Q: What is the target, and where does the binder sit?

A: The target is a VOC family protein from Bacillaceae. The binder, a nanobody, covers a site of strands, helices and loops where hydrophobic side chains lie among acidic ones. All structures and outcomes here are computed predictions, with no experimental check.

Q: Here is the target sequence: METKTQDIIKSKINTVFIHVTDLKRAVDWYADTLGFSVDQEEYKALNDLPVYTFQMGETSLSLDAHKFDDSFVFKPAPHPVCNIHCEDIYKAHEMLKDKKVEILSDVIDLGDLAFFNIKDMDGNVLMMCNG

And the starting nanobody, numbered sequentially rather than by an antibody scheme: QVQLQESGGGLVQAGGSLRLSCAASGRIDKPLLVAWFRQTPGKEREFVAAIVLIAGSTLYADSVKGRLTISRGNAKNTVSLQMNVLKPDDTAVYYCAAQIVSDGTARFYWGQGTQVTVSS

This is the structural model for those sequences.
């Protein structure tokens, strides 16, 4: 009996990595701007750590300051790295506008799906979406 | 519920070696990162080394590069810090810290520390 690909390679994403230029600044931005939870006892360590991870259900979002290779040159992701769920996309748009986030479009409403793109503090593009 | 326990500290002569271990117990769904810090009395805690378990990469403070190696330990949920060519300046309490998913939440945990003393 032949081993099928799906028995070995599963259809799930464990971690999405987003490259950032400064870990503590990035964690603060994602917490303050998008409301992600941060353990207060972690803050002093962030200056020294290379990666910080938000657990989002079964998928993790890891902010990676990439301190492992001196030859690494940071470049912001020009495409939406991931799709972040919003319960009310229009209210999310207003909230992020009020927070002075760089928003790349009005809400694009396709009927059963609506979204808009933003940039994080390092210029990485993210999609905000209701589905 | 999650606890970290360091072991392997002790007294060693300059130029000697020690192997520290950090073992995690309790509800451990996914270990994400382990780091070692050290502290001498009257000084702020200093970063030593980290291993990003979800990516397999390591990071070292400049003061310990080439002398210390962080790796996965032989036992489950264990990380080791191999310390070679120890210097009196390496004398400190060594703490492990880890970000661990437990019960669906990622949190940082700290060990109680283990003393390393390097005599000249």
């Amino acid at each position: 009996m032949e081993t099928k690909t799906q028995d070995i390679i599963k259809s799930k994403i464990n971690t999405v990595f987003i490259h950032v230029t400064d870990l503590k600044r990035a964690v603060d931005w994602y917490a303050d701007t998008l409301g992600f939870s941060v353990d207060q006892e972690e803050y002093k360590a962030l200056n020294d750590l290379p990666v910080y991870t938000f657990q989002m259900g079964e998928t993790s979002l890891s902010l990676d300051a990439h301190k492992f290779d001196d030859s690494f040159v940071f470049k912001p992701a020009p495409h939406p790295v991931c799709n972040i769920h919003c319960e009310d996309i229009y209210k999310a748009h207003e909230m992020l506008k009020d927070k002075k986030v760089e928003i790349l479009s009005d809400v694009i409403d396709l009927g059963d799906l609506a979204f808009f793109n933003i940039k994080d503090m390092d210029g990485n593009v993210l999609m905000m979406c209701n589905g | 519920q999650v606890q970290l326990q360091e072991s392997g500290g002790g007294l060693v002569q300059a130029g000697g070696s020690l192997r520290l271990s950090c073992a995690a117990s309790g509800r451990i769904d996914k270990p994400l990162l382990v780091a070692w810090f050290r502290q001498t009395p009257g000084k702020e805690r200093e970063f030593v080394a980290a291993i990003v378990l979800i990516a397999g990469s390591t990071l070292y403070a400049d003061s310990v590069k080439g002398r210390l190696t962080i790796s996965r330990g032989n036992a489950k949920n264990t990380v080791s810090l191999q310390m070679n060519v120890l210097k009196p300046d390496d004398t400190a309490v060594y703490y492990c810290a880890a970000q661990i998913v437990s019960d669906g939440t990622a949190r940082f945990y700290w060990g109680q520390g283990t003393q390393v003393t390097v005599s000249s």

What does the binder replacement L59F in CDR2 do?

A: This mutant is predicted to bind worse. Binder L59 lies against target P50, K67 and F68, while phenylalanine keeps only P50. Binder L33 also loses P50, although binder K65 gains a hydrogen bond to the target's F68 backbone. The rigid ring probably fits this loop surface less well, and L59 stays.

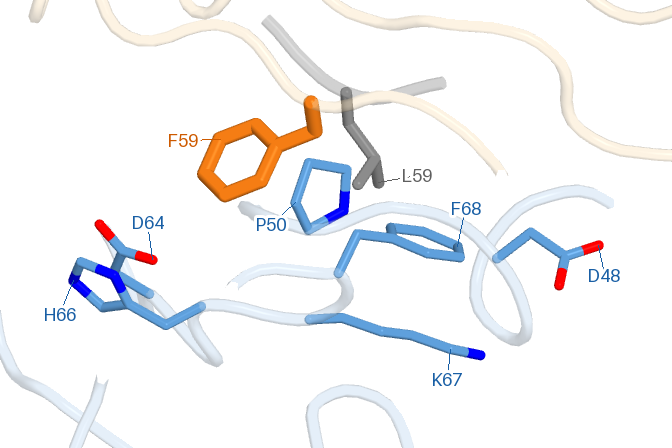
L59F near target P50, K67 and F68, with the old side chain gray, the new one orange and target residues blue. These views use one predicted model apiece and draw its polar contacts as dashes; only those that persist from model to model count as bonds in the text.

Q: What about R107K in CDR3?

A: It is predicted to bind about as well as the start. Arginine only grazes target D39 and E42, and lysine grazes D39. Exchanging positive side chains at the interface's edge seems to matter little, and the replacement is not kept.

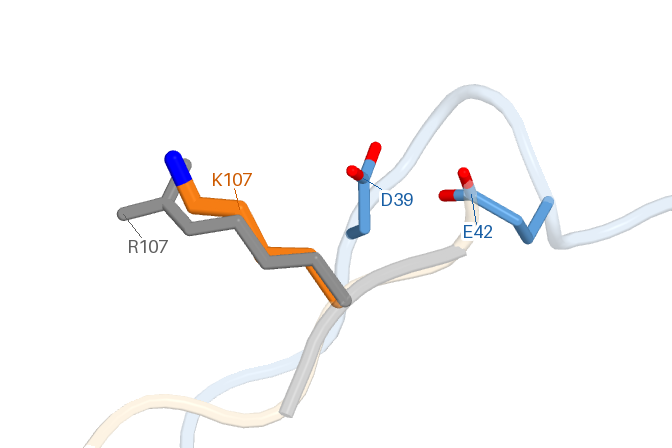
R107K beside target D39 and E42.

Q: And Q99K, also in CDR3?

A: That replacement is predicted to strengthen binding. Glutamine rests against target Y52 and T53. Lysine trades that packing for contact and a salt bridge with target E42, while preserving the hydrogen bond to the T53 backbone. The charge pairing is the likely benefit, though other contacts shift: binder F108 leaves target Y52, meets E41 and forms a backbone hydrogen bond to D39, and binder K30 loses its hydrogen bond to target S60. This becomes the best design so far.

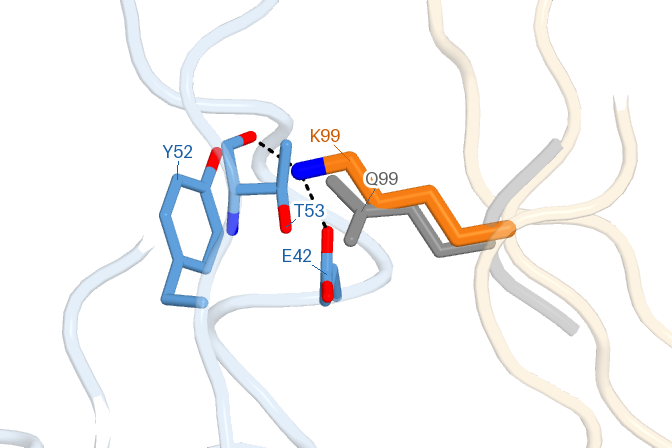
Q99K with target E42, Y52 and T53.

Q: With K99 in place, how does G104N in CDR3 fare?

A: It is expected to be a much weaker binder. Glycine only brushes target Q55, and the mutant has no reliable placement on the target, so contacts cannot explain the loss. Glycine may permit a loop shape that asparagine disfavors. G104 stays.

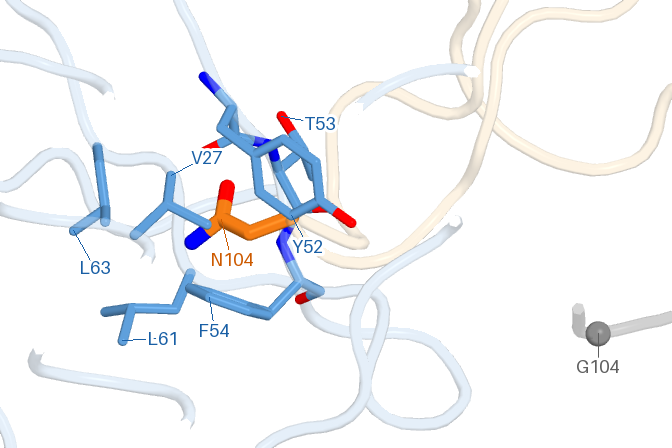
G104N laid onto the earlier design's pose, with target Y52, T53 and F54.

Q: What happens with L32G+I54F+F108H, one in each CDR?

A: Together they are predicted to weaken binding greatly. Originally, binder L32 meets target T53, binder I54 meets target F17, and binder F108 lies along target E41, E42 and L49. The mutant's position is too uncertain to assign contacts. Disrupted packing is plausible, but no single replacement can be blamed, and none is kept.

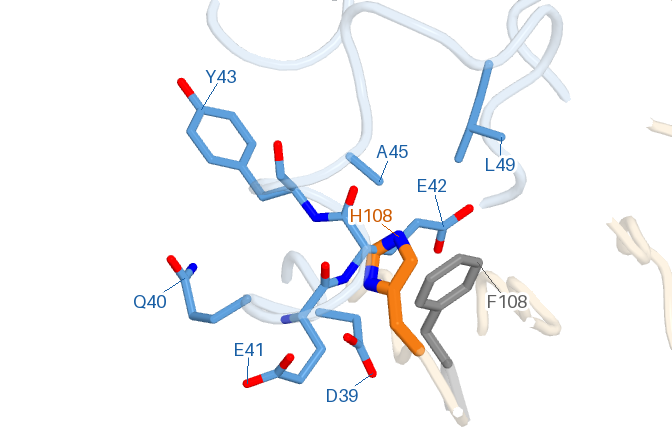
F108H laid onto the earlier design's pose, near target D39, E41, E42 and L49.

Q: What does K99W do in CDR3?

A: This mutant is predicted to bind far worse, and no dependable bound arrangement emerges. Tryptophan cannot reproduce lysine's salt bridge with target E42, and its bulk may also prevent the hydrogen bond to the T53 backbone that both glutamine and lysine make. K99 stays.

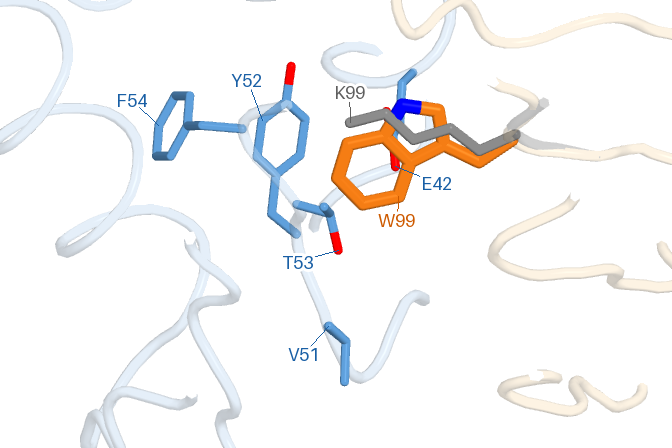
K99W laid onto the earlier design's pose, beside target E42, Y52 and T53.

Q: How about L32A in CDR1?

A: A weaker binder is expected. Leucine reaches target T53, whereas alanine makes no lasting contact, and binder I54 shifts from target F17 to T15. The longer side chain probably helps cover the strand surface. L32 is retained.

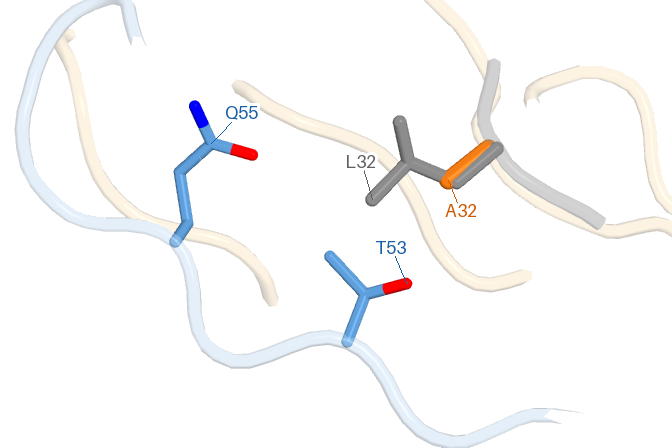
L32A near target T53 and Q55.

Q: And its neighbor, L33F?

A: It is predicted to weaken binding sharply. Leucine lightly touches target L49, P50 and V51, and with phenylalanine the nanobody cannot be placed with confidence. Light contact apparently need not mean there is room for a ring. L33 stays.

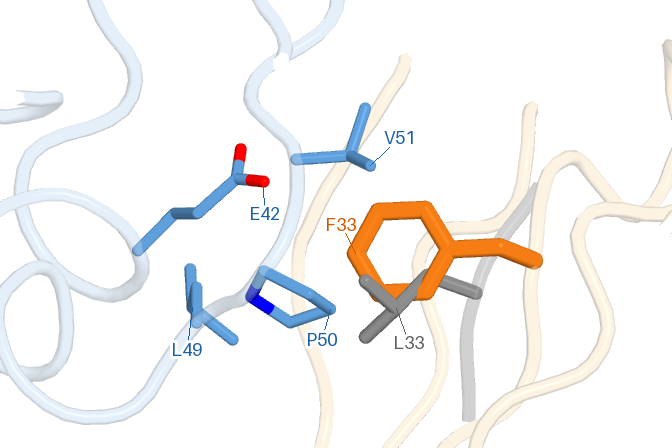
L33F with target E42, L49, P50 and V51.

Q: What comes of K30D+A35G+L59I, across CDR1 and CDR2?

A: The combination is predicted to bind much worse and is dropped. Binder K30 skims target Q55 and E58, and binder A35 skims target L49; neither successor holds a steady contact. Binder I59 meets target P50 as leucine does. Elsewhere, binder L33 settles against target L49, and binder I54 moves from target F17 to T15. Aspartate may be unwelcome near an acidic surface, but its effect is not isolated.

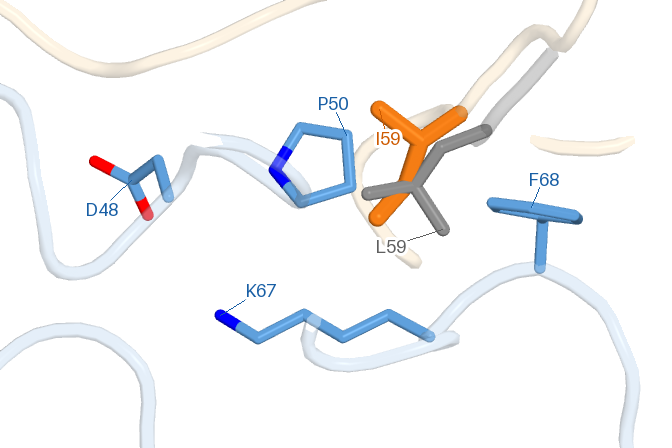
L59I near target D48, P50, K67 and F68.

Q: What about P31I+V34A+A50V, in the same two CDRs?

A: This mutant is expected to be a stronger binder. Binder A50 scarcely reaches target P50, while valine sits against both L49 and P50, plausibly filling space over that hydrophobic patch. Binder positions 31 and 34 have no steady target contact before or after, but could affect loop shape, so the credit belongs to the set. Binder W110 gains a hydrogen bond to target E41, binder F108 loses target L49, and binder I54 exchanges target F17 for T15. All three replacements enter the best design so far.

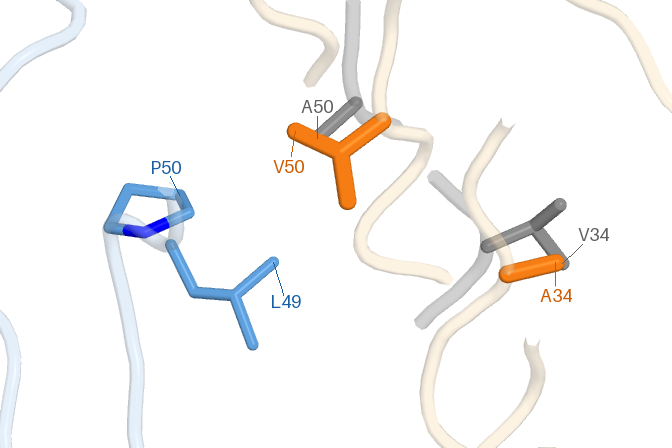
A50V and V34A with target L49 and P50.

Q: On that background, what does F108M in CDR3 do?

A: It is predicted to bind far worse. Methionine preserves the backbone hydrogen bond to target D39 and the packing against E41 and E42, but binder W110 loses its hydrogen bond to target E41. The ring may help position its neighbors, though the contacts hardly explain so large an effect. F108 stays.

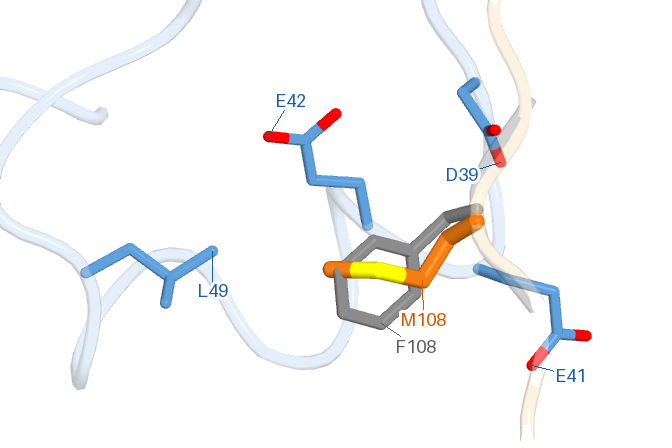
F108M beside target D39, E41, E42 and L49.

Q: And L33D+R107L, in CDR1 and CDR3?

A: The pair is predicted to weaken binding severely. Aspartate gives up leucine's light contact with target L49 and V51 and hydrogen-bonds to T53, but brings a negative charge close to target E42. Binder position 107 grazes target D39 either way. Binder V52 also loses target P50, and binder W110 loses its bond to target E41. Charge repulsion is a reasonable suspect, although R107L may contribute. Neither is kept.

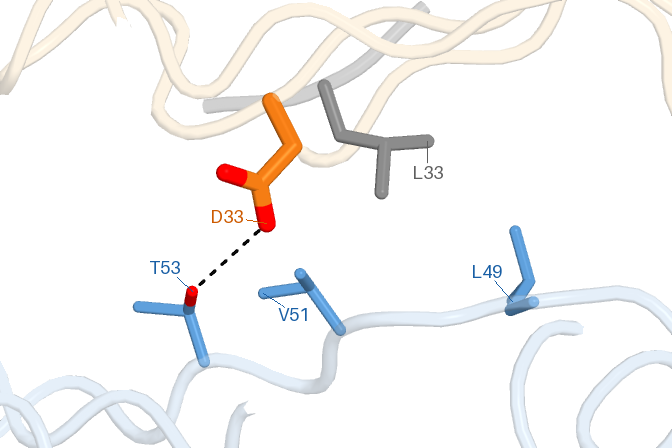
L33D near target L49, V51 and T53.

Q: How does A55K+R107K, in CDR2 and CDR3, turn out?

A: It is predicted to bind better and becomes the best design so far. Binder K55 retains alanine's contact with target F17 and adds a salt bridge to D64 and a hydrogen bond to H66. Lysine suits such a spot, with a hydrocarbon stem for the ring and a charged tip for the polar groups. Binder I54 also returns from target T15 to F17. Since binder K107 still only brushes target D39, and R107K alone changes little in the starting design, A55K is probably responsible.

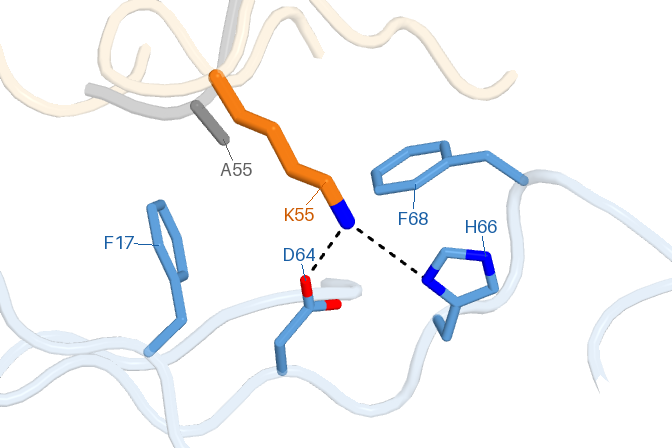
A55K with target F17, D64, H66 and F68.

Q: What about L33I+A106P, in CDR1 and CDR3?

A: This mutant is expected to be a weaker binder. Isoleucine adds faint contacts with target E42 and P50 to leucine's with L49 and V51, and proline rests on target Q55 as alanine does. The contacts offer no clear cause, though either replacement could restrict its loop's backbone. Both are discarded.

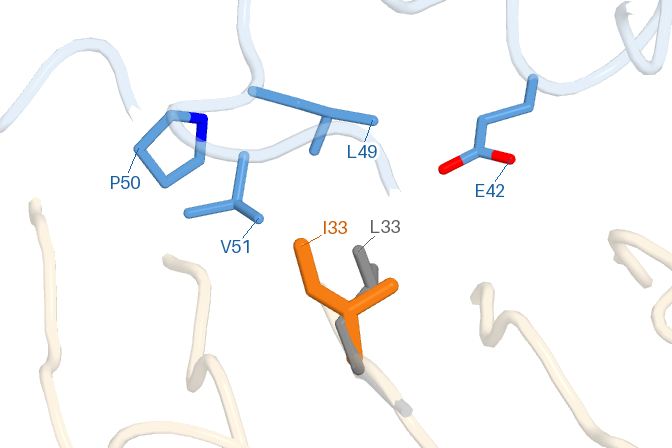
L33I beside target E42, L49, P50 and V51.

Q: And L33F alone, now on the best design so far?

A: Again it is predicted to bind much worse. Leucine's light touch on target L49 and V51 gives way to a ring pressed against E42 and L49. That ring may crowd the area where target E42 pairs with binder K99, so closer contact need not help. L33 stays.

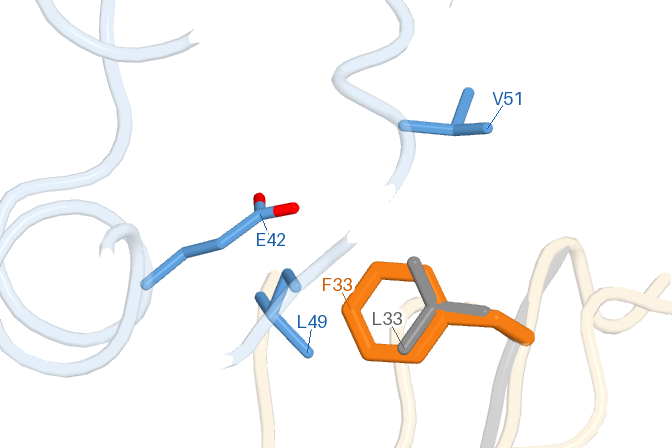
L33F near target E42, L49 and V51.

Q: Which design is best overall?

A: The one carrying P31I+V34A+A50V+A55K+Q99K+R107K, which is predicted to bind far better than the start and has a confidently modelled interface. Its sequence is: QVQLQESGGGLVQAGGSLRLSCAASGRIDKILLAAWFRQTPGKEREFVAVIVLIKGSTLYADSVKGRLTISRGNAKNTVSLQMNVLKPDDTAVYYCAAKIVSDGTAKFYWGQGTQVTVSS

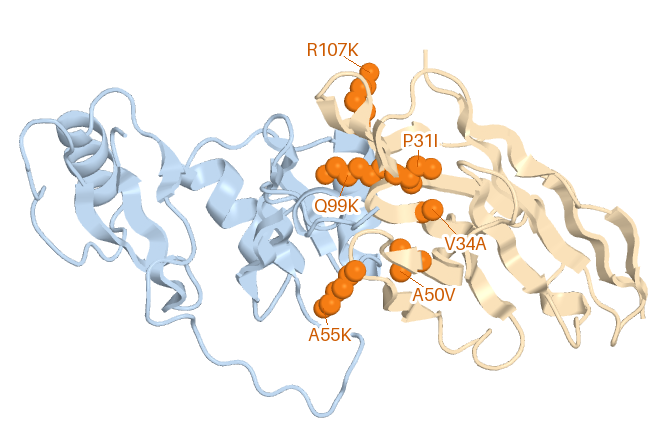
The whole final complex, with the target pale blue, the binder pale orange and side chains that differ from the start as orange spheres.

Q: What does this target want from a binder?

A: The predictions favor positive charges that reach specific acidic partners: binder K99 for target E42, and probably binder K55 for target D64. They also favor aliphatic side chains over the hydrophobic surface, with binder V50, V52 and L59 covering target L49, P50, V51 and F68. Binder I54 meets target F17, binder L32 meets target T53, and binder V101 and A106 meet target Q55. Aromatic residues line the helical part, with binder F37 and F47 at target D48, and binder F108 and W110 around target E41.

On the binder, the predictions argue against aromatic rings at 33, 59 or 99, shortening L32, asparagine in place of G104, and methionine in place of F108. Negative charges at 30 or 33 also look unfavorable, though that evidence comes only from combined replacements. Leucine remains the preferred residue at 33, however lightly it touches the target.